A glutamate, one of a pair on the same strand, marks the site where an 87-residue helical minibinder meets the DUF6916 domain-containing protein of Nitrospirillum amazonense.

Target sequence: MLGELKAEHFLPLIDQDFTVTYPDYQETLKLYEIEHGKKSVAPGRFRDPFSLFFNGSDPERVLNQQIHPVTHPTLGTLEIFLVPLGRNENGTFYYQAVFS

Starting binder: MSKADEYLDQIDEAMEAGDIDEMMRLAKLLVDEILRIEKTGSATFKEIQHYKRQAVPTLMYILRHADPGDGVIPTNAYERMAALPQN

Co-folded model of the target and the binder:
Amino acid sequence: MLGELKAEHFLPLIDQDFTVTYPDYQETLKLYEIEHGKKSVAPGRFRDPFSLFFNGSDPERVLNQQIHPVTHPTLGTLEIFLVPLGRNENGTFYYQAVFS
Amino acid sequence: MSKADEYLDQIDEAMEAGDIDEMMRLAKLLVDEILRIEKTGSATFKEIQHYKRQAVPTLMYILRHADPGDGVIPTNAYERMAALPQN
């Protein structure tokens, strides 16, 4: 699934909510930007890389830098490596997910 | 112009050469510089986001291609970026 996903699959999902769910915790991530990785100058084995950028909703708990089960109704559950980049002005966190 | 820009350029060259050890060395310098300029306020929010966005693909590349036994994996670089405080 992840290896077959392209930026185009996420374009219609901009501004939509994705959910990270654990038995005792849930976070809502809103996809706010997609960026193609052309500028990374990746070797040929990173054909068509892109990044997703998410805003979280919980200002008190950051998602760890690890693979998380991220669910969207259209895509189902995807195993996505999320990198927390910092806090938004409202105190919530924002994240990057690299697809390559 | 900036040290972060210089490190990014050098990382691109090391990647083209397949030099993972050099990429790791440069990635640590880059993350340290990003954190420094963010903490000292010497760069705008947009500039910091730009550098962080560029650093993450490099860190992911290194993790995927580094031999686990070859020494320092840039795990603390991820943790430093993830642990950045905001108020």
């Amino acid at each position: 699934m992840l290896g077959e996903l392209k930026a185009e699959h996420f374009l219609p999902l901009i501004d939509q909510d994705f959910t990270v769910t654990y038995p005792d915790y849930q976070e809502t991530l809103k996809l706010y930007e997609i960026e193609h990785g052309k500028k990374s100058v990746a070797p040929g084995r990173f054909r068509d890389p892109f990044s997703l950028f998410f805003n979280g909703s919980d200002p008190e708990r950051v998602l760890n830098q690890q693979i998380h089960p991220v669910t969207h109704p259209t895509l189902g559950t995807l195993e996505i490596f999320l990198v927390p980049l910092g806090r938004n002005e409202n105190g919530t966190f924002y994240y990057q997910a690299v697809f390559s | 112009m900036s040290k972060a820009d210089e490190y990014l350029d050098q990382i691109d060259e090391a990647m083209e050469a397949g030099d993972i050890d050099e990429m790791m060395r440069l990635a640590k310098l880059l993350v340290d510089e990003i954190l420094r300029i963010e903490k000292t306020g010497s760069a705008t929010f947009k500039e910091i986001q730009h550098y962080k966005r560029q650093a993450v693909p490099t860190l992911m590349y290194i993790l995927r291609h580094a031999d686990p036994g070859d020494g320092v994996i840039p795990t603390n670089a991820y943790e430093r970026m993830a642990a950045l405080p905001q108020n």

All structures and binding changes here are computed predictions, not experimental observations.

At the start, binder helix 3 lies across the target's strands. Its R53 forms salt bridges with target E33 and E35, while its V56, P57 and M60 cover a hydrophobic patch made of target F81, V83 and V98. Mutations always refer to the binder, and each step is made on, and compared with, the best design so far, the incumbent.

Step 1, E16D in helix 1, is predicted to be neutral. The glutamate only grazes target V41, and the shorter aspartate is just as loosely placed beside target S40, V41 and A42. The incumbent stays.

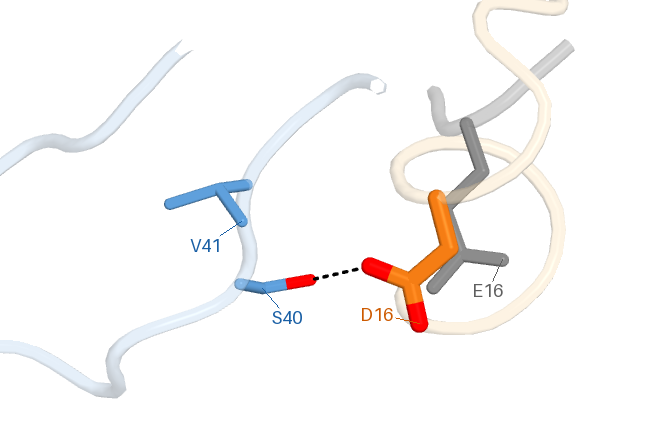
E16D beside target S40 and V41, with the old side chain gray, the new one orange and target residues blue. Only one of the repeated predictions is pictured each time, with dashes for its possible hydrogen bonds; only those that persist from model to model count as bonds in the text.

Step 2, K52Y in helix 3 with L84I in helix 4, is a predicted loss. Binder K52 rests against target L85 and hydrogen-bonds to its backbone, while binder L84 brushes the same residue. The variant cannot be placed reliably, so losing the lysine's bond is only a possible cause.

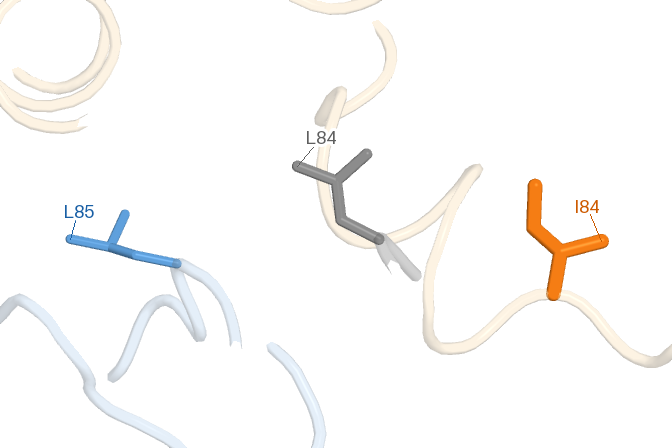
L84I near target L85, with the variant laid onto the earlier pose.

Step 3, R53Y in helix 3 with E79D in helix 4, comes out behind in the prediction. Tyrosine has no positive charge to offer target E33 and E35, whereas binder E79 hardly reaches target Q65. The arginine is the likelier loss, though no dependable pose emerges to confirm it.

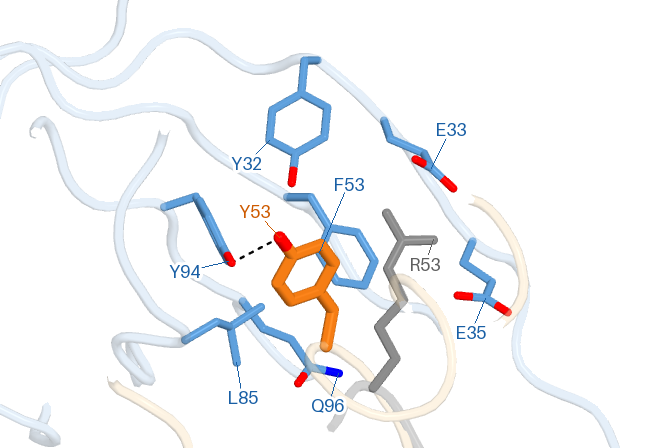
R53Y among target E33, E35, F53 and Q96.

Step 4, M15T in helix 1, is predicted to be harmless. Faint contact with target S40 and A42 becomes faint contact with V41 in the same loop, and the mutation is not kept.

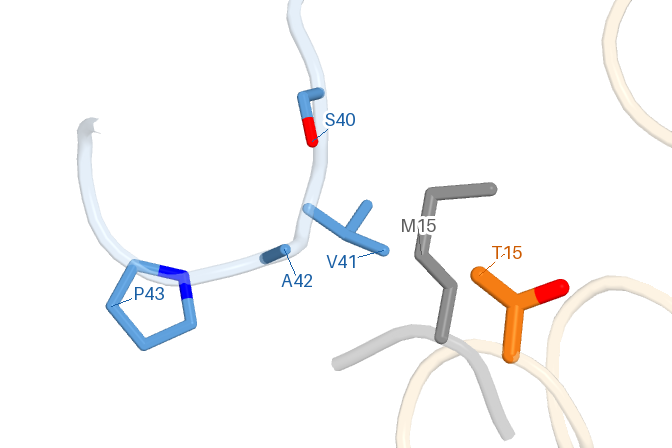
M15T beside target S40, V41, A42 and P43.

Step 5, R53Q with M81L in helix 4, is predicted to be deleterious. Binder M81 only skims target P84 and L85, and the variant's placement is uncertain. Glutamine can hydrogen-bond but cannot replace the arginine's salt bridges, which again suggests that charge matters.

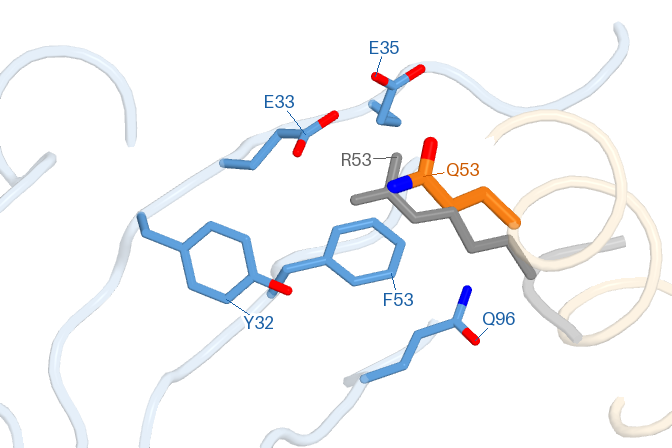
R53Q among target E33, E35, F53 and Q96.

Step 6, V56A in helix 3 with A82K in helix 4, is predicted to be harmful. The valine nestles against target V83, Q96 and V98, while binder A82 lightly meets target Q65 and P84. Shrinking one may leave a gap and enlarging the other may crowd, but there is no trustworthy pose to tell.

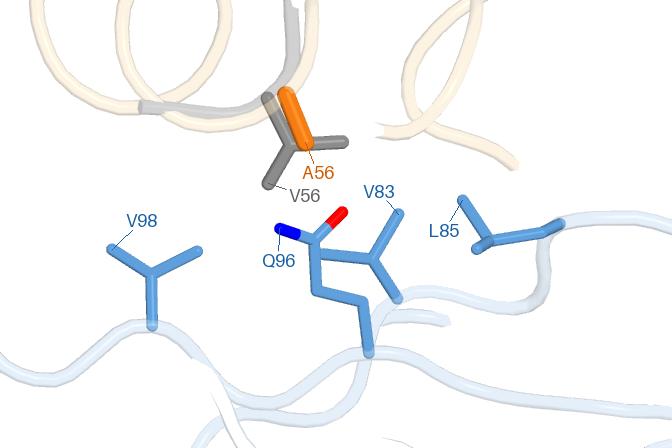
V56A against target V83, L85, Q96 and V98.

Step 7 combines M15Q, M81I and L84F for a predicted gain, and becomes the incumbent. The pose shifts, and binder F84 settles onto target L85, which the leucine had only brushed. Binder I81 lies loosely by target Q65 and F81, binder Q15 has no lasting contact, and binder Y78 stops packing against target Q65. The larger hydrophobic ring is a plausible contributor, but is not tested alone here.

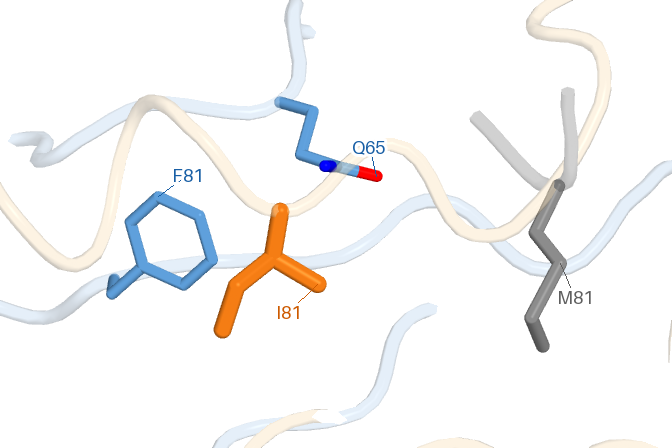
M81I near target Q65 and F81, with the old binder laid onto the new pose.

Step 8, P85G and Q86K at the end of helix 4, comes out ahead in the prediction, and both are kept. Binder G85 makes a backbone-to-backbone hydrogen bond with target P84, which the proline merely grazed. Glycine has the amide hydrogen that proline lacks, a likely explanation. Binder K86, like the glutamine before it, stays unengaged, while the backbone of binder Y78 gains a bond to target Q65.

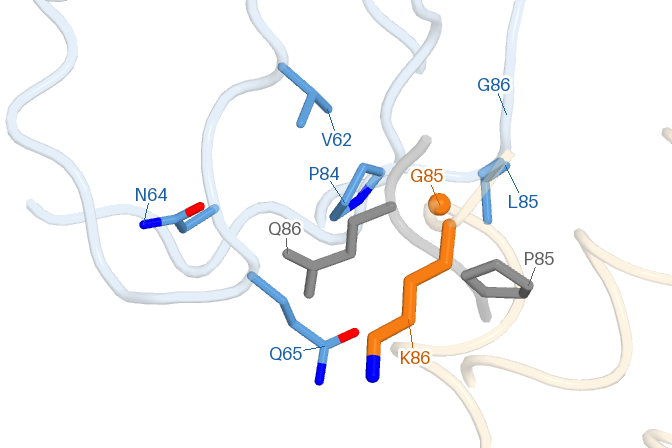
P85G and Q86K near target Q65, P84, L85 and G86.

Step 9, M60V in helix 3, is predicted to be beneficial and carries forward. Methionine spans target F81 and V98, but valine keeps only V98. Binder L63 now covers target F81, and binder R64 bonds to the backbone of target V98. The compact side chain may let its neighbours sit closer.

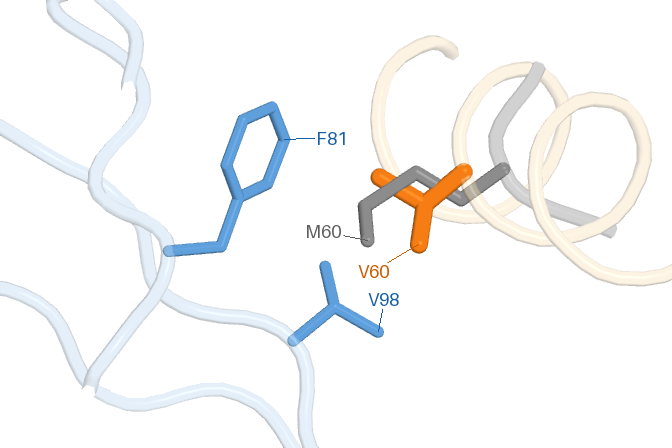
M60V beside target F81 and V98.

Step 10, F84N, is a large predicted loss. The small polar asparagine gives up the packing on target L85 and finds no stable partner. The pose shifts, and despite some new packing, binder R64 and Y78 lose their bonds to the target backbone. This single mutation suggests that the hydrophobic contact holds helix 4 in place.

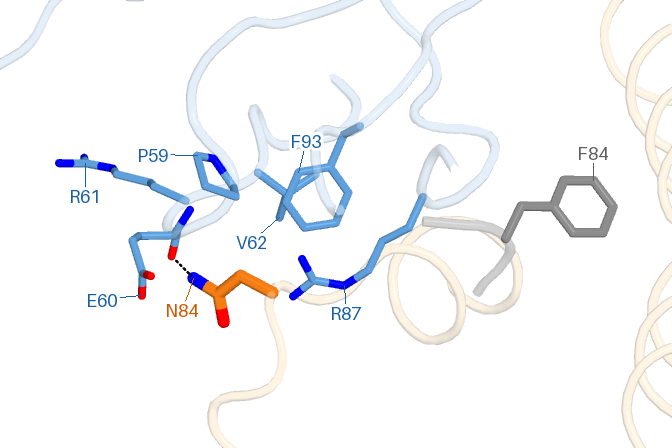
F84N with target E60, R61, V62, R87 and F93, the old binder laid onto the new pose.

Step 11, E16D with the loop mutation I73S, is predicted to be helpful and gives a new incumbent. Previously unengaged, binder position 16 now forms a salt bridge with target K38, which also bonds to the backbone of binder D12. Neither residue at binder position 73 holds the target. E16D alone was neutral in step 1, so the bridge may depend on the intervening changes, or I73S may contribute indirectly.

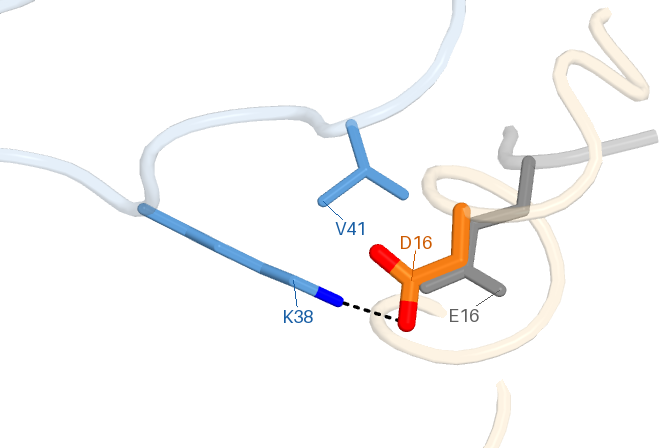
E16D near target K38 and V41.

Step 12, F45Y in helix 3, comes out behind in the prediction. Phenylalanine lies against target N88, E89 and Y94. Tyrosine trades this for a hydrogen bond to the backbone of target R87, and binder K52 loses its packing on target L85. Satisfying the hydroxyl seems to cost more than it returns.

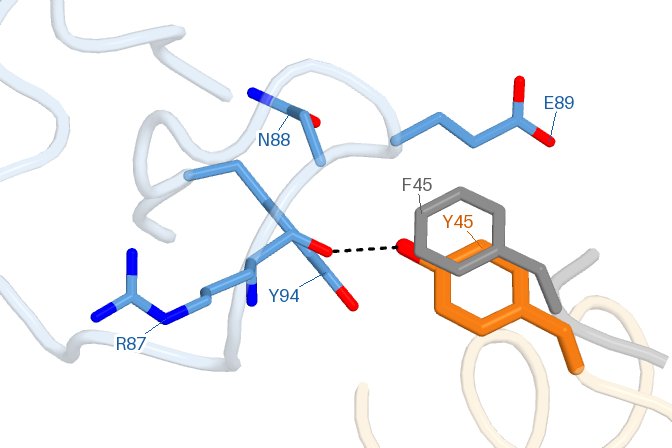
F45Y among target R87, N88, E89 and Y94.

Step 13, P57D in helix 3 with G85E, is predicted to be strongly deleterious. Replacing a loosely touching proline, the aspartate bonds to target Q96 but brings negative charge close to target E35. Binder E85 leans on target P84 without glycine's backbone bond. The pose shifts, breaking the links to target K38, and either mutation could be responsible.

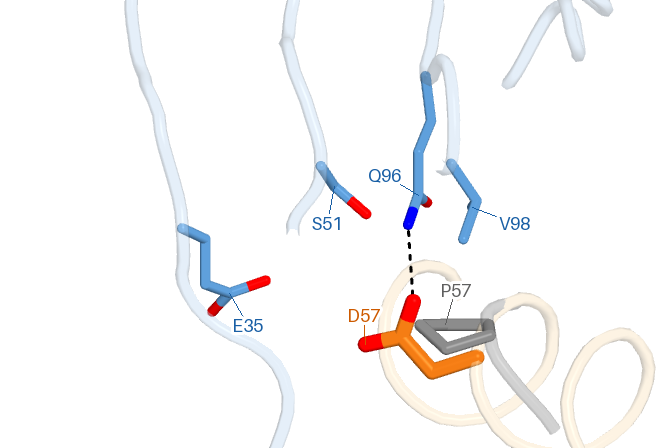
P57D near target E35, S51, Q96 and V98.

Step 14, A82P, falls far behind in the prediction. Its backbone bond to target Q65 survives, but the binder moves, gaining some packing while losing its hold on target K38 and N88. Proline probably distorts helix 4, with effects across the interface.

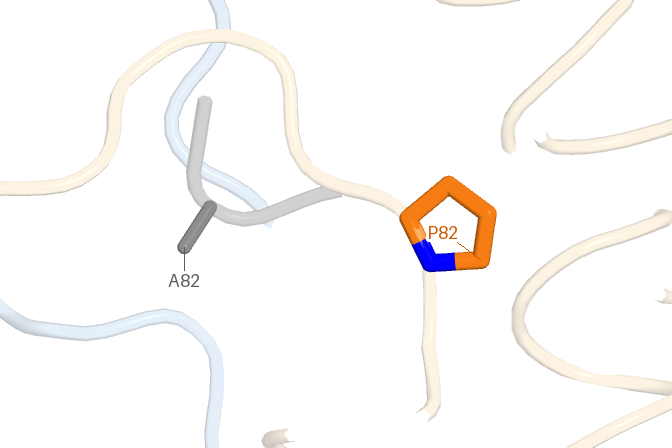
A82P, with the old binder laid onto the new pose and no target residue close enough to draw.

Step 15 joins Q15E, the loop mutation G18I and I81F in a large predicted loss. Binder E15 gains a salt bridge to target R45, and binder I18 packs against target V41 and P43, where contact had been slight. However, the new phenylalanine abandons the isoleucine's place on target Q65 and V83, and binder backbone bonds to target Q65 and K38 disappear. The added loop contacts apparently cannot compensate.

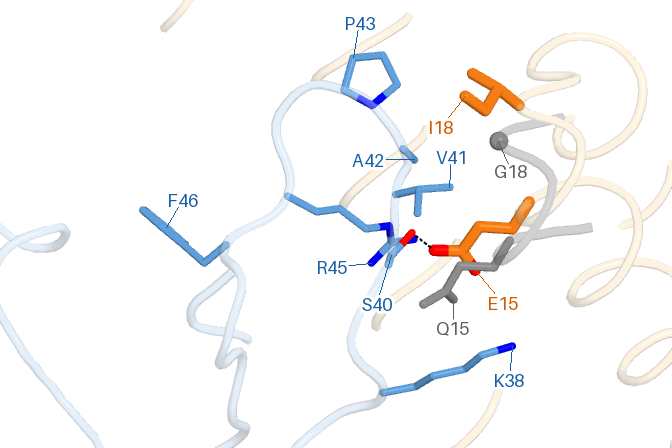
Q15E and G18I along target S40, V41, P43 and R45.

Step 16, R64N in helix 3 with I81M, is predicted to be neutral and is not adopted. Asparagine drops the arginine's hydrogen bonds to target V98 and S100, while methionine keeps target V83 and exchanges target Q65 for F81. Either those bonds are dispensable or the mutations offset each other.

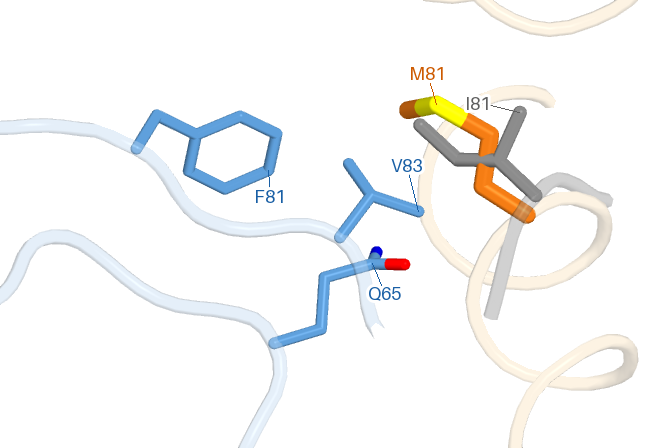
I81M against target Q65, F81 and V83.

Step 17, I20T in helix 2 with Q49R and Q54E in helix 3, is predicted to be very harmful. Binder position 20 stays off the target, and position 49 still rests on target Y94, although binder F45 loses that contact. Q54E replaces a hydrogen bond to target E35 with a like charge beside it, making repulsion a likely cause.

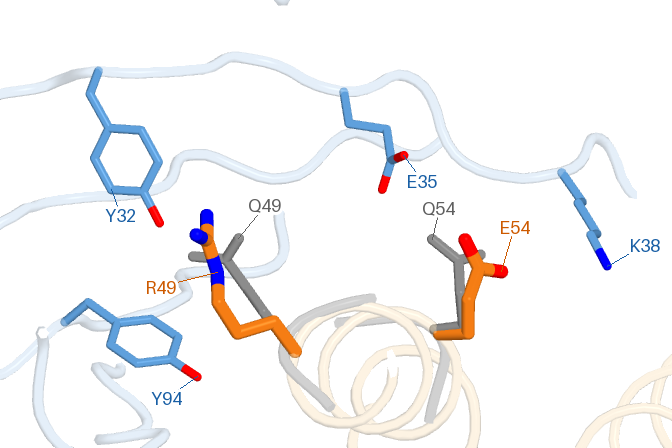
Q49R and Q54E near target Y32, E35, K38 and Y94.

Step 18, G18A with F45Y, is a predicted loss. Alanine loses glycine's faint touch on target A42, and tyrosine again exchanges packing for a bond to the backbone of target R87. Binder D12 also releases target K38. Given step 12, the tyrosine could account for the outcome.

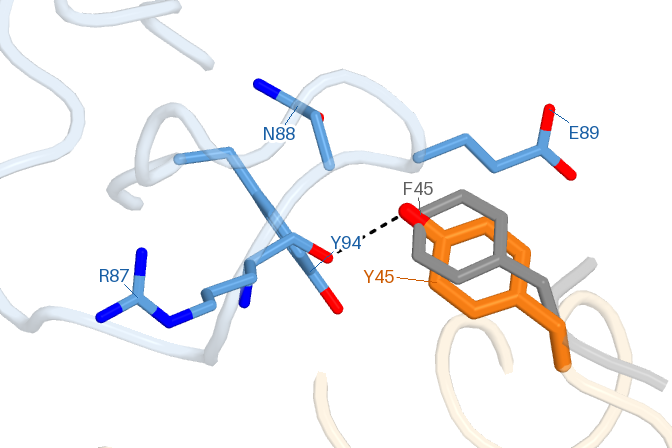
F45Y beside target R87, N88, E89 and Y94.

The best design is the incumbent from step 11, carrying M15Q, E16D, M60V, I73S, M81I, L84F, P85G and Q86K. It comes out far ahead of the start in the prediction, with a confidently modelled interface.

Final binder: MSKADEYLDQIDEAQDAGDIDEMMRLAKLLVDEILRIEKTGSATFKEIQHYKRQAVPTLVYILRHADPGDGVSPTNAYERIAAFGKN

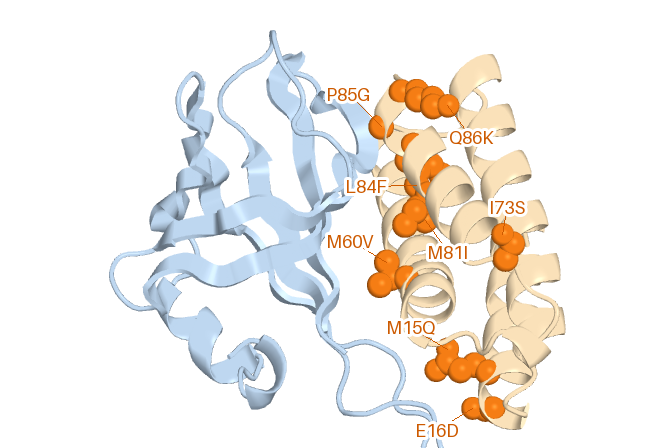
The final complex, with the target pale blue, the binder pale orange and side chains that differ from the start as orange spheres.

Against this target, the predictions favor hydrophobic packing from helices 3 and 4: binder F45 by target Y94, valines at binder 56 and 60 over target V83 and V98, binder L63 on target F81, isoleucine or perhaps methionine at binder 81, and binder F84 on target L85. Around that core they favor matched polar partners, although this evidence comes from combined mutations: binder R53 and Q54 at the target's glutamates, binder K52 and G85 bonding to the target backbone, and binder D16 facing target K38. They disfavor designs that put acidic residues near target E35, a hydroxyl on the ring at binder 45, a small polar residue at binder 84 or proline at binder 82.